# Varying a minibinder against a PadR family regulator

Our target was a PadR family transcriptional regulator.

Target sequence: MRECCDMRGFLSFIVLRLISKKSMSGHELSQEIKKRKGSKPSPGTIYPVLKALSENGFIEEIKDKGKIKKYRLTKKGKKELEIATVKFCQIFYDMKDEFGRRC

Starting binder sequence: MTKKEKIEEKILDKITELFLHLGDMRTLSIVMELVANGNHNLDPYLPDGVVKKGMTYDEAEKLYKEHRAKAKQLYQELEDLLEQQ

Predicted complex (target, then binder):
Amino acid sequence: MRECCDMRGFLSFIVLRLISKKSMSGHELSQEIKKRKGSKPSPGTIYPVLKALSENGFIEEIKDKGKIKKYRLTKKGKKELEIATVKFCQIFYDMKDEFGRRC
Amino acid sequence: MTKKEKIEEKILDKITELFLHLGDMRTLSIVMELVANGNHNLDPYLPDGVVKKGMTYDEAEKLYKEHRAKAKQLYQELEDLLEQQ
Repeated sequence: MRECCDMRGFLSFIVLRLISKKSMSGHELSQEIKKRKGSKPSPGTIYPVLKALSENGFIEEIKDKGKIKKYRLTKKGKKELEIATVKFCQIFYDMKDEFGRRC
Repeated sequence: MTKKEKIEEKILDKITELFLHLGDMRTLSIVMELVANGNHNLDPYLPDGVVKKGMTYDEAEKLYKEHRAKAKQLYQELEDLLEQQ
């Protein structure tokens, strides 16, 4: 499988990192992504990512009565975020000289 | 947080933002190629949020260049931050 430049894997990493800073709903996550890149992912993109992260045990719903669903990292999720952070930092360093040439 | 830890968080935030722009550039370059070849079915790319139905080549190219400019700016800021370490 191609893991490098996998946009779903990168979106999962961004979502984990954003949630690590504070609990967020899918809507709040979409707004944070919009702030950073100028457009927001559709519900058909963001909610499958949230579902997969929850099913893998990396995030969990905060059970709050009648309120908008928010997610927080689990212990497993914090460990996964550490692994993903190292991976994406390594990708950046590996491409650093090429990025300077091409841009 | 220490000063070193604050700089590291800034670096991580900027790496994250850089990759978001690179991702949109990739999607927009695919759209430009499709439209240039007469294929105007962009439905597979709408969920990413950067592509709209009926997007023209010129619209995709303009957005591509905007994302590229932001990526260049972020890359320069990252180089500056890395020198502080």

Every structure and every effect on binding that I describe was computed, not measured.

## p.Asp48Ser

We began in the binder's second helix, where Asp48 only grazed the target's Lys37, Lys40, Pro41 and Thr45. When p.Asp48Ser was applied, binding was predicted to persist essentially unchanged. The serine made a backbone hydrogen bond to target Lys37, and binder Thr16 and Leu20 picked up target Phe13 and Ile33, respectively. Those extra contacts brought no clear benefit, so the starting design remained the current lead.

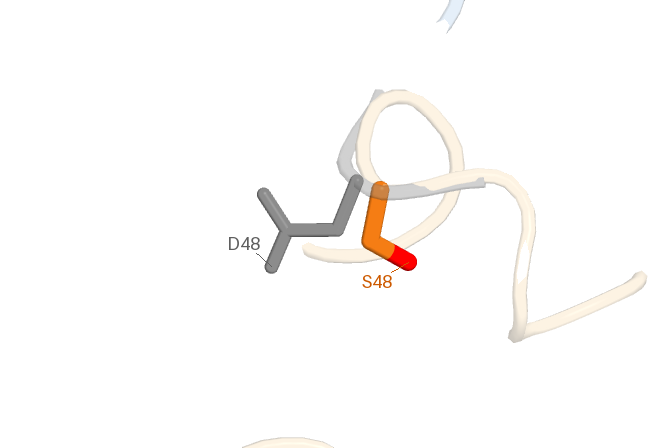
The p.Asp48Ser site, with the old side chain gray and the new one orange; target residues, blue in close-ups, lie too far away to appear here. Each close-up shows one of several predicted models, with close polar atoms joined by dashes; the description keeps to bonds found in a majority of the models.

## p.Asp13Leu + p.Leu82Arg

Binder Asp13, in the first helix, formed salt bridges with target Arg17 and Lys21, while Leu82, in the third, rested against target Phe92 and Tyr93. With p.Asp13Leu + p.Leu82Arg, the binder was expected to bind far less avidly. No reliable bound arrangement emerged. Losing the charge pairing and placing a charge against aromatic rings were both plausible causes, and this step could not separate them.

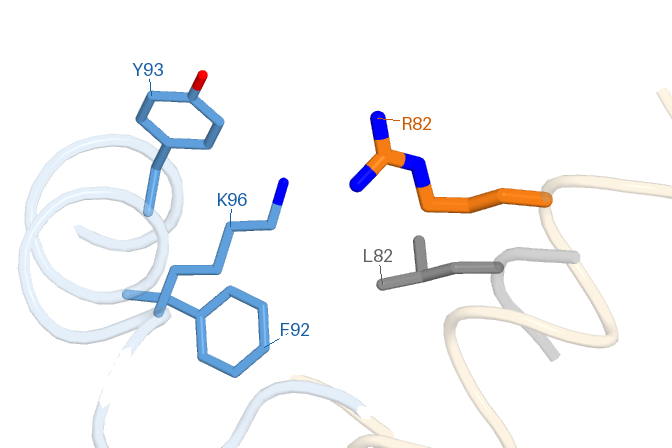
The p.Leu82Arg change beside target Phe92, Tyr93 and Lys96.

## p.Asp48Ser + p.Leu78Val

Serine again replaced the binder's lightly engaged Asp48, now alongside valine for Leu78, a third-helix residue lying against target Phe92. The double change greatly helped predicted binding, and this variant became the current lead, with both changes carried forward.

Val78 still touched target Phe92, and Ser48 made its backbone hydrogen bond to target Lys37. Binder Leu20 gained target Ile33, Leu22 traded target Phe99 for Met95, and Tyr75 lost target Gly100. Since serine alone had been neutral, I would credit the valine, by itself or together with the serine. Perhaps its shorter side chain let the helices settle better around target Phe92.

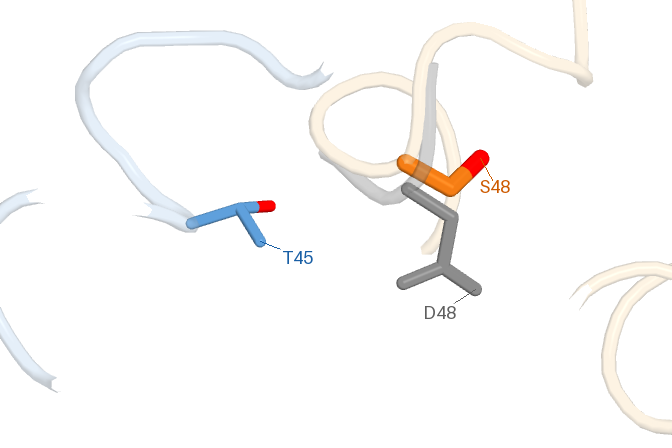
The p.Asp48Ser change near target Thr45.

## p.Gly49Trp + p.Tyr75Asn

Gly49, in a binder loop, brushed target Ser39, Lys40 and Pro41. Tyr75, in the binder's third helix, leaned on target Phe92, Lys96 and Phe99. My reading of the prediction was that p.Gly49Trp + p.Tyr75Asn weakened binding severely. The binder could not be placed with confidence. Tryptophan may have crowded the loop, asparagine may have given up useful aromatic packing, or both.

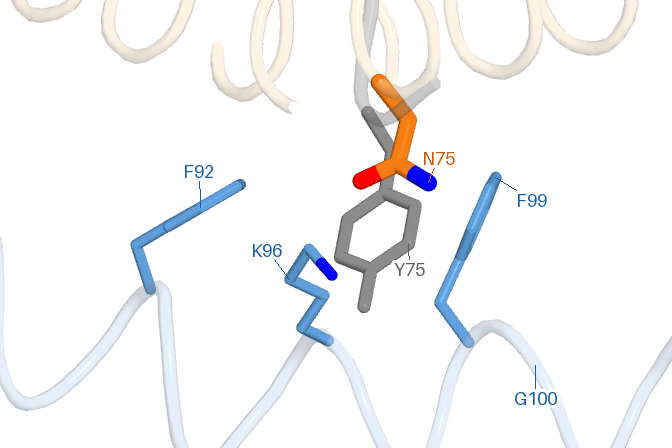
The p.Tyr75Asn change with target Phe92, Lys96, Phe99 and Gly100.

## p.Glu9Tyr

Early in the binder's first helix, Glu9 made a salt bridge with target Arg17. The p.Glu9Tyr variant was set against the current lead, and its computed binding was far inferior. The tyrosine lay against target Lys21 instead. Apparently, a ring touching this basic patch was a poor substitute for a complementary charge.

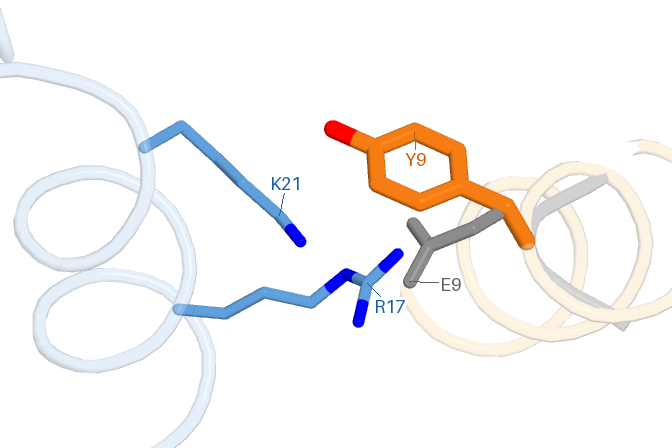
The p.Glu9Tyr change beside target Arg17 and Lys21.

## p.Ile15Tyr + p.Asp24Trp

Along the same binder helix, Ile15 touched target Phe92, and Asp24 both nestled against target Lys37 and paired with its charge. When p.Ile15Tyr + p.Asp24Trp was applied, the hold on the target was predicted to weaken sharply. There was no trustworthy complex to inspect. Both replacements added bulk and one removed a salt bridge, so either could have been responsible.

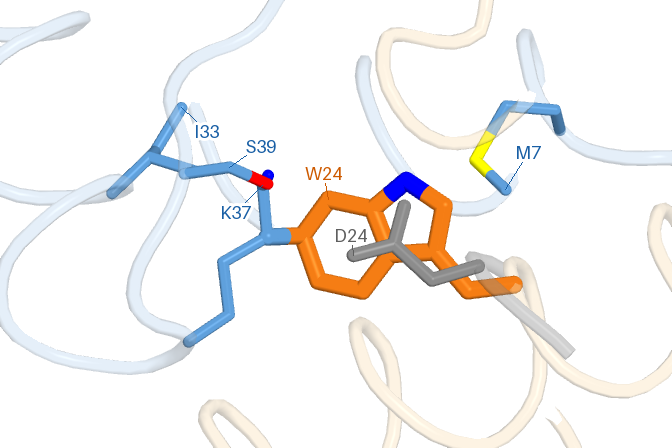
The p.Asp24Trp change among target Met7, Ile33, Lys37 and Ser39.

## p.Leu12Arg + p.Arg26Pro

Still in the first helix, binder Leu12 sat against target Arg17 and Thr85, while Arg26 just reached target Cys5 and Met7. With p.Leu12Arg + p.Arg26Pro, the modelled binder bound much less avidly.

Arg12 kept target Thr85 and formed a salt bridge with target Glu82, whereas Pro26 made no lasting contact. Binder Glu9 and Thr16 gained interactions, but Glu17, Phe19 and Leu20 lost packing. Proline may have distorted the helix, or the new arginine may have shifted its seating beside target Arg17.

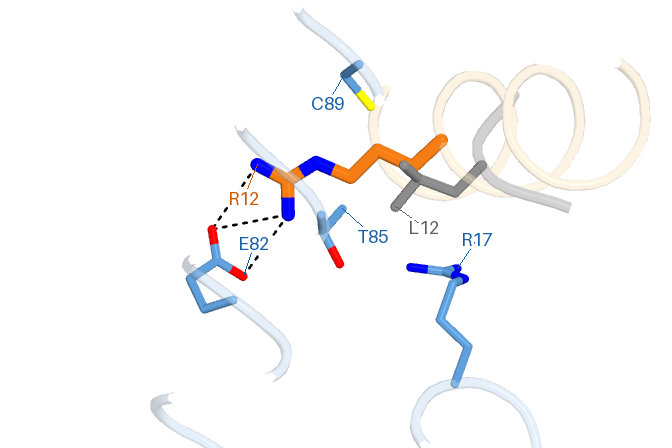
The p.Leu12Arg change with target Arg17, Glu82, Thr85 and Cys89.

## p.Leu20Pro

Binder Leu20 reached from the first helix to target Ile14, Ile33, Arg36 and Lys37. The p.Leu20Pro change badly hurt predicted binding, leaving no dependable placement on the target. The likely cost was leucine's hydrophobic packing, possibly compounded by proline's inability to donate a helical backbone hydrogen bond.

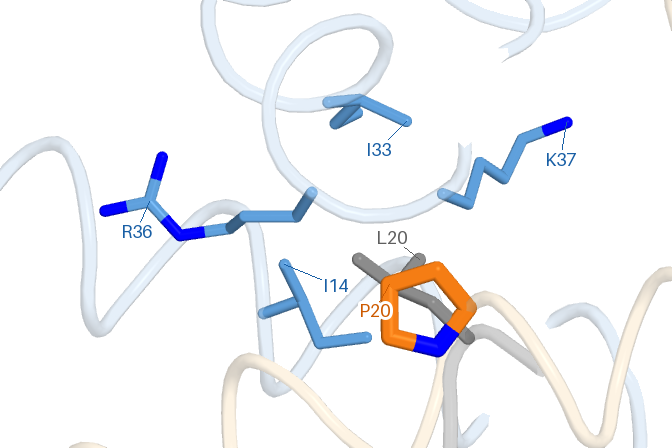
The p.Leu20Pro variant laid onto the earlier design's pose, with target Ile14, Ile33, Arg36 and Lys37.

## p.Ile15Val + p.Leu22Ile

In the binder's first helix, Ile15 contacted target Phe92 and Leu22 contacted target Met95. My guess, going by the computation, was that p.Ile15Val + p.Leu22Ile weakened binding. Both new residues kept the same partners, so the contacts did not explain the decline.

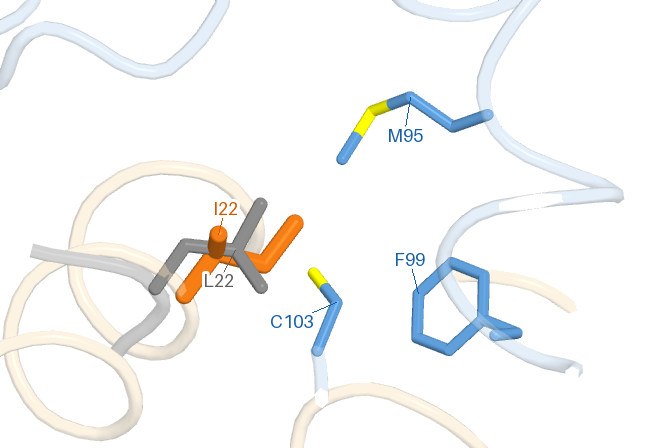
The p.Leu22Ile change near target Met95, Phe99 and Cys103.

## p.Gly49Leu

This step returned to binder Gly49, which skimmed the target loop from Ser39 to Pro41. Compared with the current lead, the p.Gly49Leu variant was far inferior in predicted binding. Its position on the target was uncertain. Glycine's small size or backbone freedom probably mattered here, which would also fit the earlier variant containing tryptophan.

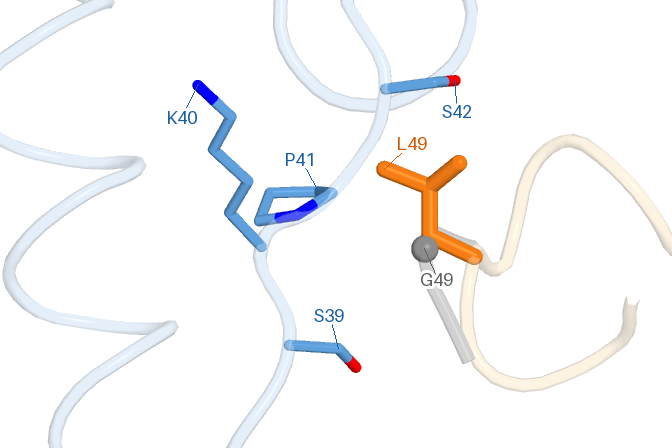
The p.Gly49Leu change alongside target Ser39, Lys40, Pro41 and Ser42.

## p.Thr16Glu

Midway along the first helix, binder Thr16 rested on target Ile14. When p.Thr16Glu was applied, binding was expected to weaken greatly. Yet the glutamate kept that contact and added a salt bridge to target Arg17, so the contacts alone gave no explanation. Possibly, partly burying a charge beside isoleucine cost more than the pairing repaid.

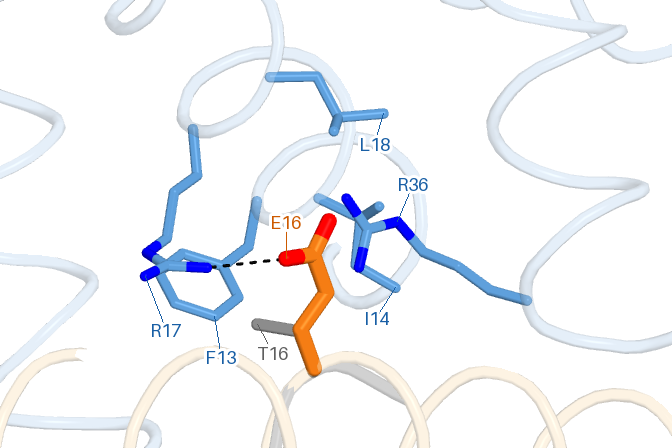
The p.Thr16Glu change among target Phe13, Ile14, Arg17, Leu18 and Arg36.

## p.Leu20Ala

We came back to binder Leu20, lodged among target Ile14, Ile33, Arg36 and Lys37. With p.Leu20Ala, the binder was predicted to bind far less avidly, and no convincing complex formed. Alanine suits helices well, so this suggested that the leucine side chain itself mattered, beyond any backbone damage from proline.

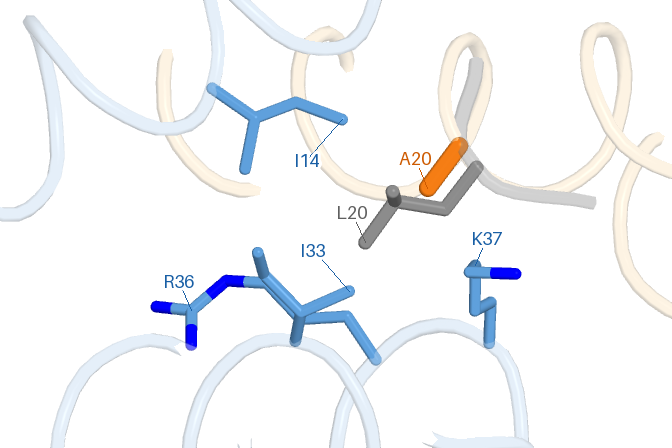
The p.Leu20Ala change facing target Ile14, Ile33, Arg36 and Lys37.

## p.Leu20Asp + p.Lys72His

Here aspartate replaced binder Leu20 in that same cluster, and histidine replaced Lys72, which touched target Phe99 from the third helix. The paired change hurt modelled binding severely. The binder's location was left unresolved. A short, charged residue would presumably suit the target's isoleucines poorly, in keeping with the other Leu20 variants, but the histidine's share remained unknown.

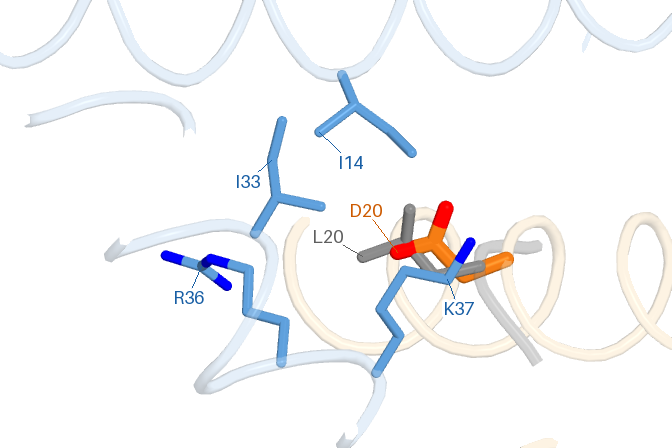
The p.Leu20Asp change with target Ile14, Ile33, Arg36 and Lys37.

## p.Phe19Lys

Binder Phe19 projected from the first helix into target Phe10, Phe88, Ile91 and Met95. I took the prediction to mean that p.Phe19Lys weakened binding drastically. No credible docking emerged. Those partners are all nonpolar, so lysine likely sacrificed the ring's packing while bringing a charge that none of them could balance.

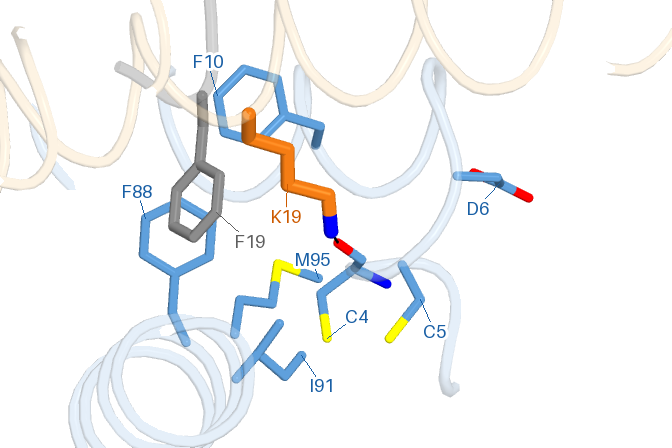
The p.Phe19Lys change with nearby target residues, including Phe10, Phe88, Ile91 and Met95.

## p.Arg26Gln

Binder Arg26 made only glancing contact with target Cys5 and Met7. Set against the current lead, the p.Arg26Gln variant showed inferior computed binding. The glutamine actually settled against target Met7, so the contacts did not account for the loss. Arginine might have offered longer-range attraction to nearby target Asp6.

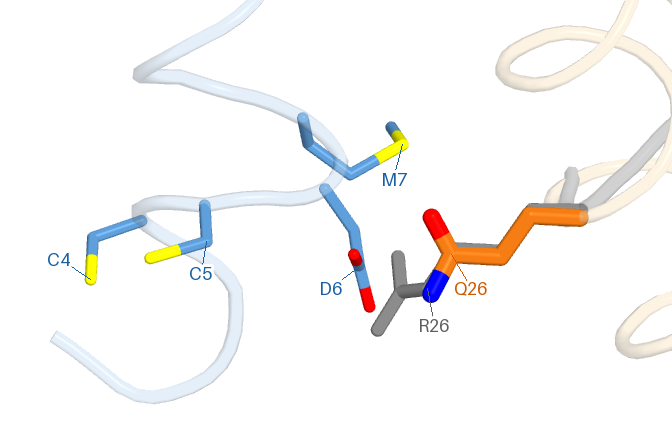
The p.Arg26Gln change beside target Cys4, Cys5, Asp6 and Met7.

## p.Asp24Tyr

Binder Asp24, you will recall, lay against target Lys37 and formed a salt bridge with it. When p.Asp24Tyr was applied, the association was predicted to weaken steeply, with no well-defined bound structure. As with the variant containing tryptophan here, I suspected that a bulky, neutral ring could not stand in for a compact acid.

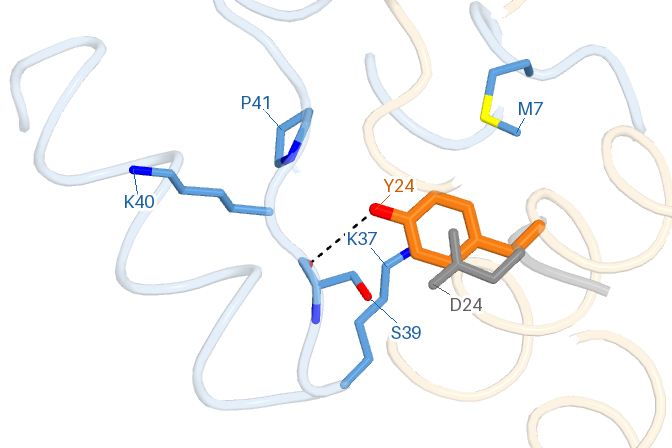
The p.Asp24Tyr change near target Met7, Lys37, Ser39, Lys40 and Pro41.

## p.Leu18Phe

In the current lead, first-helix Leu18 touched target Phe92. With p.Leu18Phe, the binder was expected to bind far more avidly, and the change was kept.

The new ring spanned target Phe92, Met95 and Phe99. Binder Phe19 exchanged target Met95 for Phe92, and Leu22 regained target Phe99. Meanwhile, binder Pro47 lost a hydrogen bond to target Ser42, and Lys72 approached the like charge of target Arg102. Fuller coverage of the hydrophobic surface probably outweighed those costs.

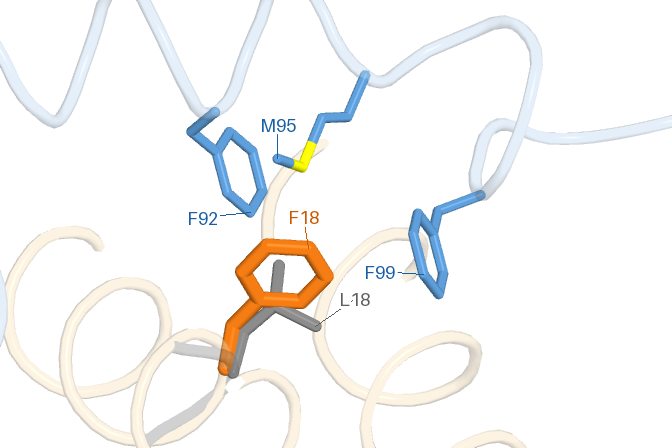
The p.Leu18Phe change against target Phe92, Met95 and Phe99.

## p.Leu18Phe + p.Asp48Ser + p.Leu78Val

The best design overall carried these three changes. Its interface was modelled with confidence, and its predicted binding was far better than that of the starting design.

Final binder sequence: MTKKEKIEEKILDKITEFFLHLGDMRTLSIVMELVANGNHNLDPYLPSGVVKKGMTYDEAEKLYKEHRAKAKQLYQEVEDLLEQQ

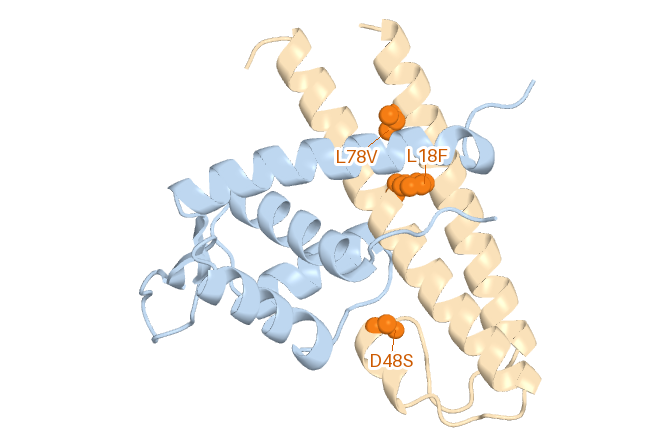
The whole final complex, with the target pale blue, the binder pale orange and the side chains that differ from the start as orange spheres.

So what did this target want? The predictions favored a hydrophobic core on the binder's first helix: an aromatic residue at 18 across target Phe92, Met95 and Phe99, phenylalanine at 19 against target Phe10, Phe88 and Ile91, and leucine at 20 reaching target Ile14 and Ile33. On the third helix, they preferred compact valine at 78, tested only alongside Ser48. Binder Leu12, Ile15, Leu22, Tyr75 and Leu82 also seemed worth keeping, although each was changed only as part of a pair.

Around that core, the predictions favored acids at binder positions 9 and 24, and probably 13, facing target Arg17, Lys21 and Lys37. They also favored retaining the binder's small, neutral Thr16, its Arg26 and its loop residue Gly49. They argued against charges in the core, aromatic rings in place of those acids, proline in the first helix and bulk at position 49.